# Fitting a nanobody to an ACT domain protein

A phenylalanine stands out from a beta strand of our target, an ACT domain-containing protein from Methanocorpusculaceae. Around its ring, strands and loops present a mix of greasy and polar side chains. The binder facing this site is a nanobody of 112 residues.

Target sequence: MTEKYIIKQLSIFSENKAGKLAAIAKIFLDTGVSIQAFNIAEANNFGVIRAIVDKPEIAFNEFAKQNYALQYTDVLAIKMKDVPGGLYEVANLLGGLGINIEYAYAFRSGDYGALIVKVTNPREAALKIVEAGIELLPAKDYNF

Starting nanobody: EVQLVESGGGLVQAGGSLRLSCVASGIPIARLALAWYRQPPGNERDWVATIAAAKLKYADSVKGRFTVSRDNAKNTLYLQMNSLEPEDTATYYCWDVFNDIWGQGTLVTVSS

Every structure and every verdict on binding here comes from computation, not measurement. Residues are numbered sequentially along each chain, without an antibody numbering scheme, which makes that target phenylalanine F13. Each step alters the baseline, meaning the best nanobody so far, and is judged against it.

Step 1. Predicted binding by the L32T and F98I variant surpasses that of the starting design. In CDR3, F98 spreads across the target's S11, I12, F13, V48 and A69 through Q71, while I98 settles on F13 and L70. In CDR1, L32 grazes the target's Q71, and T32 grazes A69 too. Nearby, the binder's V97 shifts from the target's F46 to F13, and framework residue W47 takes up F46. The smaller side chains may let the nanobody seat better, though neither earns separate credit. Both are kept.

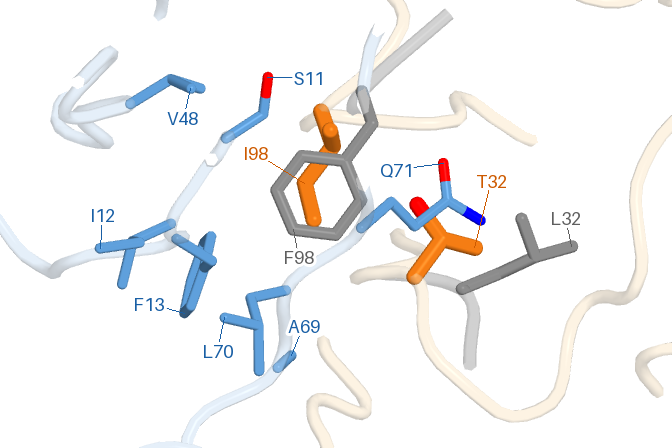
F98I and L32T near target F13, L70 and Q71, with old side chains gray, new ones orange and target residues blue. Each close-up shows one of several predicted models, with close polar atoms joined by dashes; the text goes by what most predictions agree on, which may be fewer bonds.

Step 2. Compared with the baseline, the binder carrying R31N shows a gain in predicted affinity. This CDR1 position keeps its backbone-to-backbone hydrogen bond with the target's L70 and gives up arginine's contact with the target's F60. The contacts alone do not explain the gain. N31 joins the baseline.

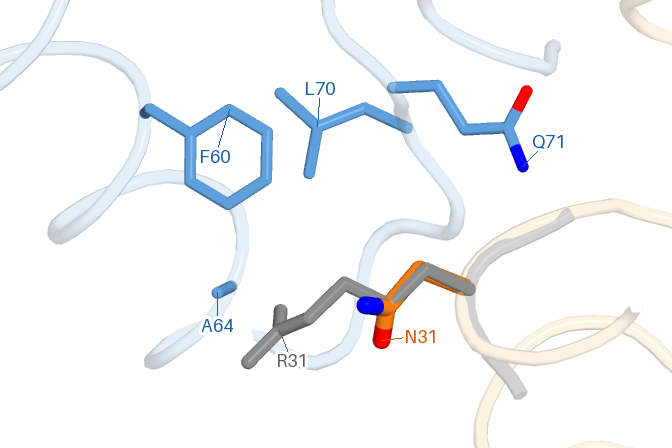
R31N beside target F60, A64, L70 and Q71.

Step 3. In terms of modelled binding, W95S is a large setback. The CDR3 tryptophan lies against the target's A43 and N44, whereas serine finds no lasting partner. The binder's A53 also loses the target's A69. Serine probably cannot fill the space left by the broad ring, and W95 stays.

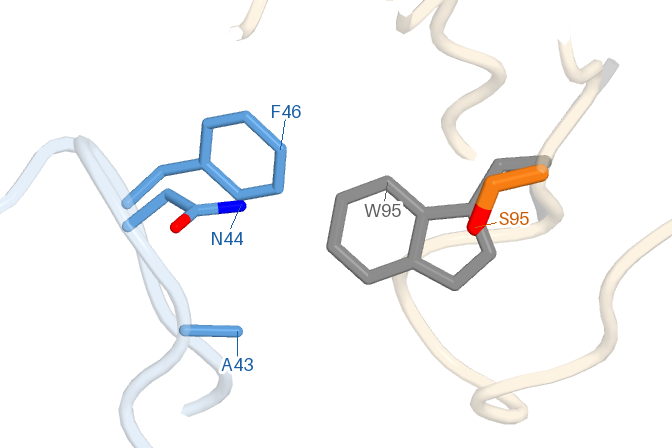
W95S beside target A43, N44 and F46.

Step 4. T32Y with A54L seems to diminish predicted affinity sharply. Despite its size, Y32 only brushes the target's A69 and Q71, as threonine does. In CDR2, L54 loses the backbone hydrogen bond that alanine makes to the target's N67. Added bulk may disturb the fit at either position, and both substitutions are dropped.

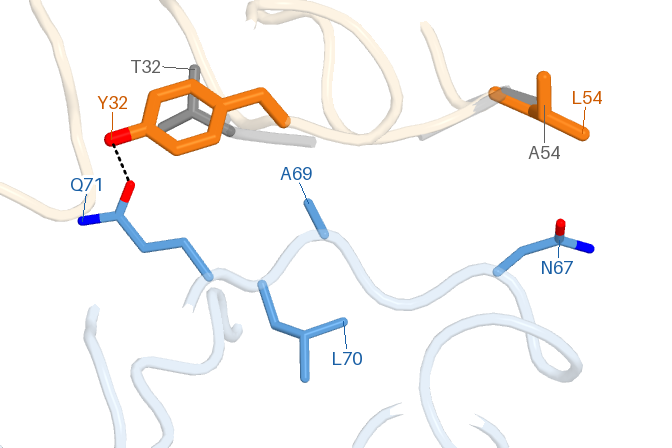
T32Y and A54L near target N67, A69 and Q71.

Step 5. Bearing A33S and I98Y, the binder is expected to bind far less strongly. In the baseline, A33 of CDR1 and I98 both rest on the target's F13, with I98 also reaching L70 and Q71. The variant cannot be placed reliably, so its contacts are unknown. Each substitution adds a hydroxyl, which may suit this greasy patch poorly. The baseline stands.

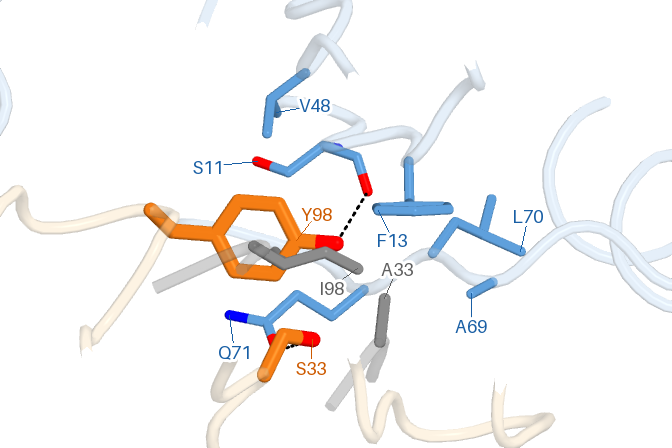
A33S and I98Y with target F13, V48, L70 and Q71.

Step 6. With N31D, the binder likely ranks far below the baseline in predicted binding. N31 bonds through its backbone to the target's L70, but the variant has no dependable bound structure. Aspartate is nearly the same shape as asparagine, so the negative charge or the lost amide is the probable cause. N31 remains.

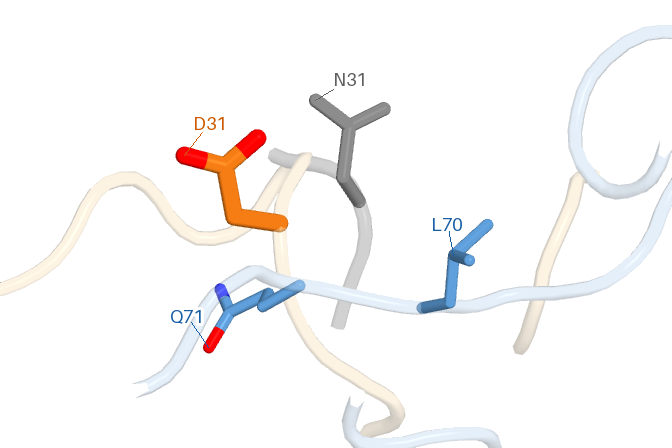
N31D, laid onto the earlier design's pose, beside target L70 and Q71.

Step 7. Computed binding by the I98S and N99S variant trails the baseline by a wide margin. The pair removes the isoleucine that covers the target's F13 and L70, along with the CDR3 asparagine that hydrogen bonds to the target's Q71. No trustworthy arrangement emerges for the variant. Two short, polar side chains may offer too little grip, and neither is kept.

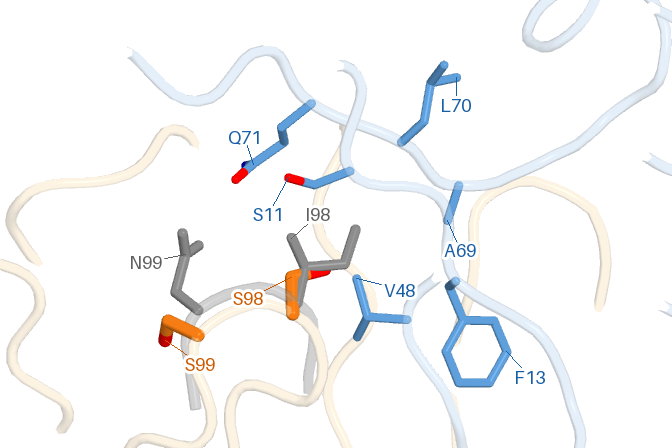
I98S and N99S, overlaid on the earlier design's pose, near target F13, L70 and Q71.

Step 8. Compared with the baseline, the binder carrying P28L and N99E shows about the same predicted affinity. In CDR1, P28 skims the target's Q71, while L28 makes no consistent contact. E99 trades the bond to Q71 for hydrogen bonds to the target's S11, T73 and Y103, and the binder's T32 and D96 bond to Q71 instead. However, the binder's Y37, W47 and K57 lose their packing against the target's N44, F46 and E15. Gains and losses may cancel, and the baseline is unchanged.

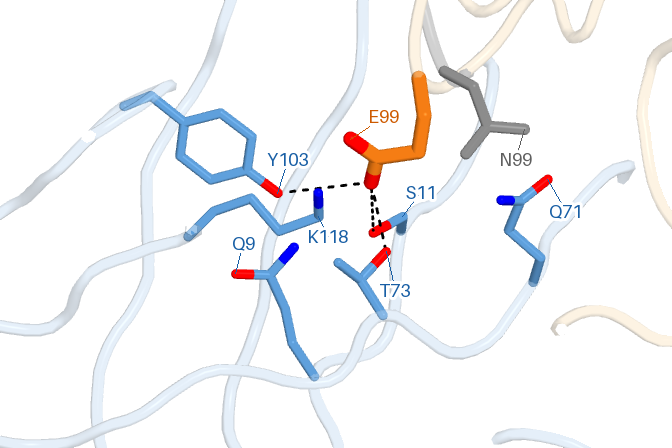
N99E among target S11, Q71, T73 and Y103.

Step 9. For predicted binding, V97I with I98L is a move backward. I97 keeps valine's contact with the target's F13 and adds F46. L98 keeps isoleucine's partners and adds the target's I12 and V48. The wider contacts do not explain the loss, though leucine's different branching may fit less comfortably. The pair is set aside.

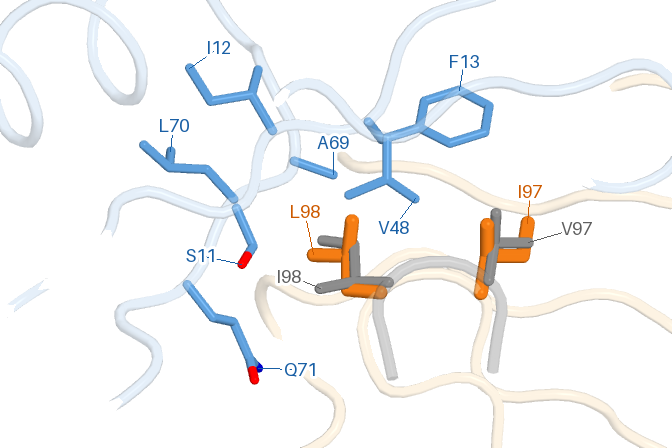
V97I and I98L near target I12, F13, V48 and L70.

Step 10. A54Y with N99S appears to weaken computed affinity greatly. Y54 leans on the target's N67 but loses the backbone hydrogen bond to it, and S99 no longer bonds to the target's Q71. New contacts from the binder's T32 and W95 apparently do not compensate. Neither substitution is carried forward.

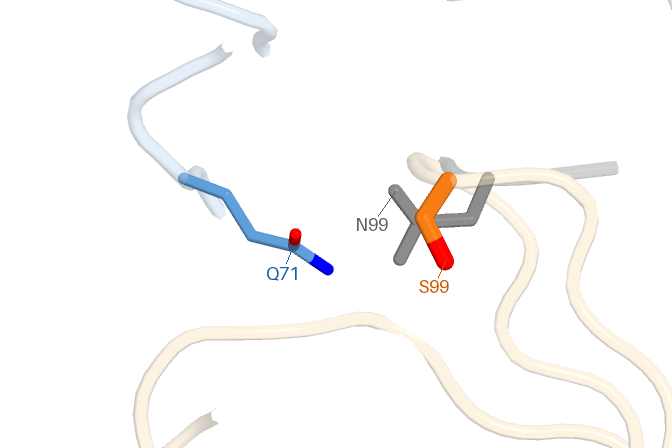
N99S beside target Q71.

Step 11. Bearing N31L and N99H, the binder is predicted to hold the target much less tightly. The backbone bond from position 31 moves from the target's L70 to Q71, and H99 lies against Q71 without asparagine's hydrogen bond. Either change could upset the alignment along this target strand. The baseline holds.

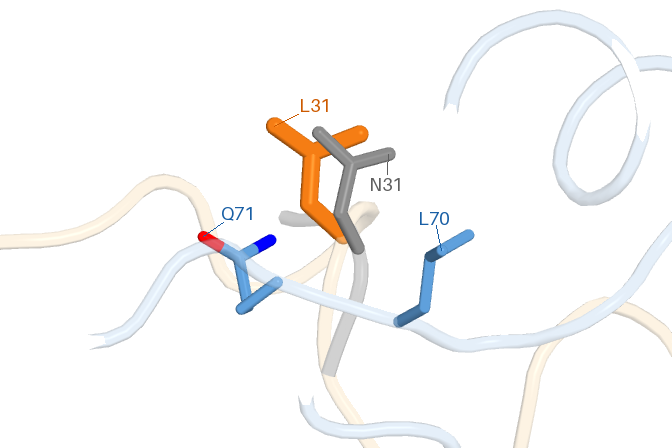
N31L beside target L70 and Q71.

Step 12. With A30V and V97I, the binder likely ranks above the baseline in modelled binding. I97 spans the target's F13 and F46, where valine reaches only F13. In CDR1, V30 loses alanine's backbone bond to the target's Q71, but the binder's P28 forms one and its T32 closes against Q71. The binder's W95 also gains F46. Fuller coverage of the two rings may help, as may the adjusted CDR1. Since step 9 also includes V97I, suspicion there falls on I98L. A30V and V97I both enter the baseline.

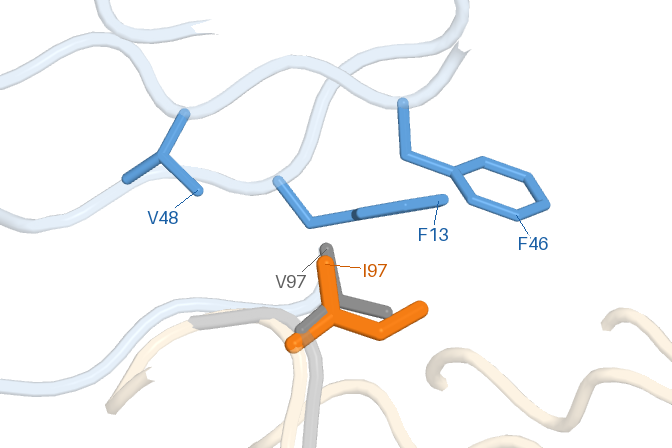
V97I beside target F13, F46 and V48.

Step 13. Predicted binding by the N31I and A54T variant falls short of the baseline. T54 keeps the backbone bond to the target's N67 and adds another hydrogen bond to it. I31, however, exchanges the backbone bond with the target's L70 for packing against Q71. The binder's P28 and T32 lose their hold on Q71, and its K57 nears the target's similarly charged K17. These costs may outweigh the extra bond, and both substitutions are dropped.

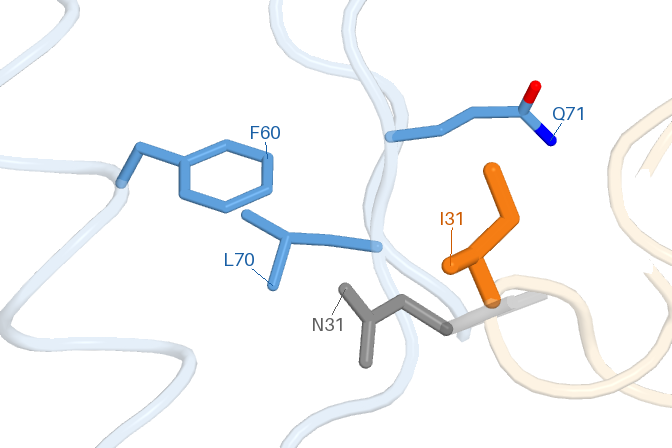
N31I beside target F60, L70 and Q71.

Step 14. Relative to the baseline, the binder carrying N31D and I97P shows a large loss of predicted affinity. N31 bonds to the target's L70 and I97 covers the target's F13 and F46, but the variant's placement is too uncertain to compare. Proline may distort CDR3, although N31D alone is damaging in step 6 and could suffice. Neither is kept.

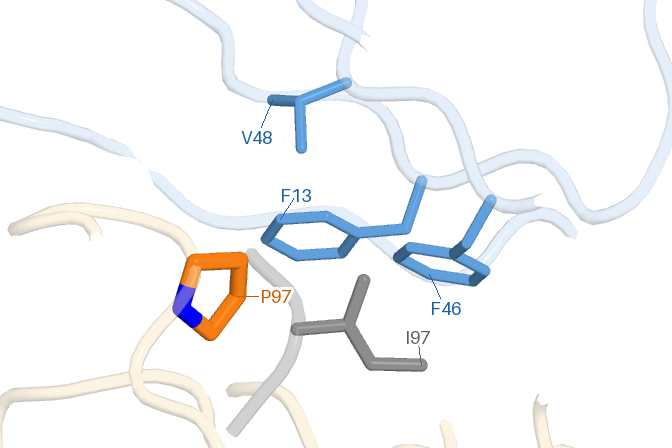
I97P with target F13, F46 and V48.

Step 15. In terms of expected binding, T32I is a major retreat. Threonine sits snugly against the target's Q71, while isoleucine only brushes it and A69. The binder's P28 also loses its bond to Q71. Both side chains branch near the backbone, so threonine's smaller size or its hydroxyl probably matters. T32 stays.

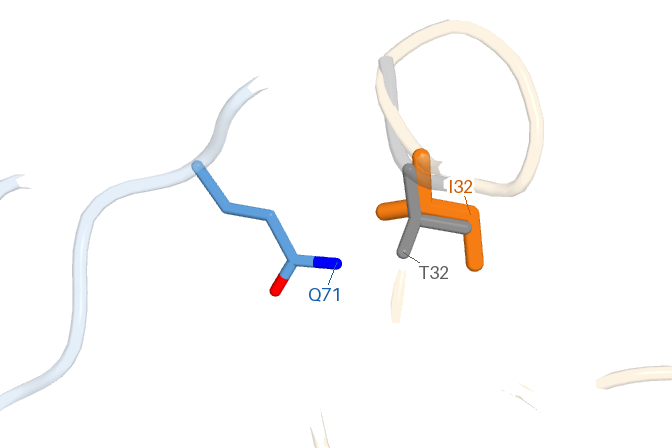
T32I beside target Q71.

Step 16. T32K with A53G seems to reduce modelled affinity severely. K32 replaces threonine's packing with a hydrogen bond to the target's Q71, while the binder's P28 loses its own. In CDR2, glycine lacks the methyl group that A53 rests on the target's N67 and A69. The binder's K57 again approaches the target's K17. Either substitution could be unsettling the fit, and the baseline is retained.

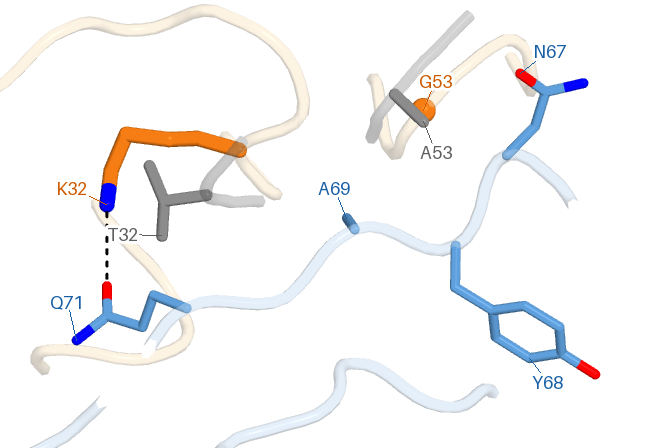
T32K and A53G near target N67, Y68, A69 and Q71.

The best design is the one from step 12, carrying A30V, R31N, L32T, V97I and F98I. It is predicted to bind far better than the start, and its interface is modelled with confidence.

Final nanobody: EVQLVESGGGLVQAGGSLRLSCVASGIPIVNTALAWYRQPPGNERDWVATIAAAKLKYADSVKGRFTVSRDNAKNTLYLQMNSLEPEDTATYYCWDIINDIWGQGTLVTVSS

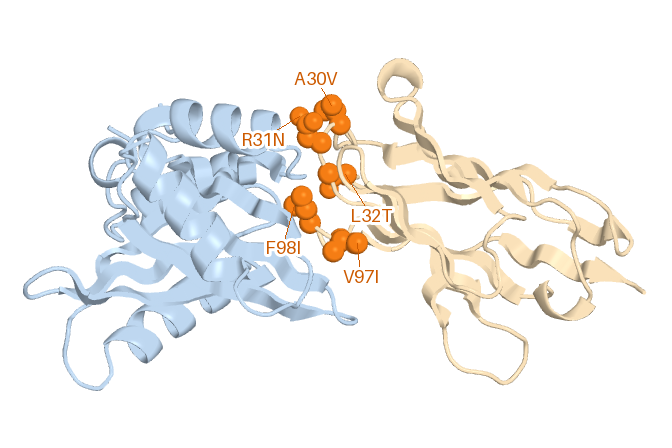
The final complex, with the target pale blue, the binder pale orange and side chains that differ from the start as orange spheres.

The predictions favor a binder that covers the target's F13 and F46 with well-fitted hydrophobic side chains. Here that means isoleucines at binder positions 97 and 98 and a large ring at 95, supported by A33, W47 and A52. Extra contacts alone do not guarantee a gain.

Around that core, they favor hydrogen bonds to the target's L70, Q71 and N67. On the binder, that points to a neutral asparagine at 31, a compact threonine at 32, alanines at 53 and 54, and a side chain at 99 that can reach a hydrogen bonding partner, such as asparagine or perhaps glutamate. The clearest things to avoid are aspartate at 31, isoleucine at 32 and serine at 95. Paired substitutions also suggest caution with greasy residues at 31, bulk at 32 or 54, and hydroxyl groups at 98.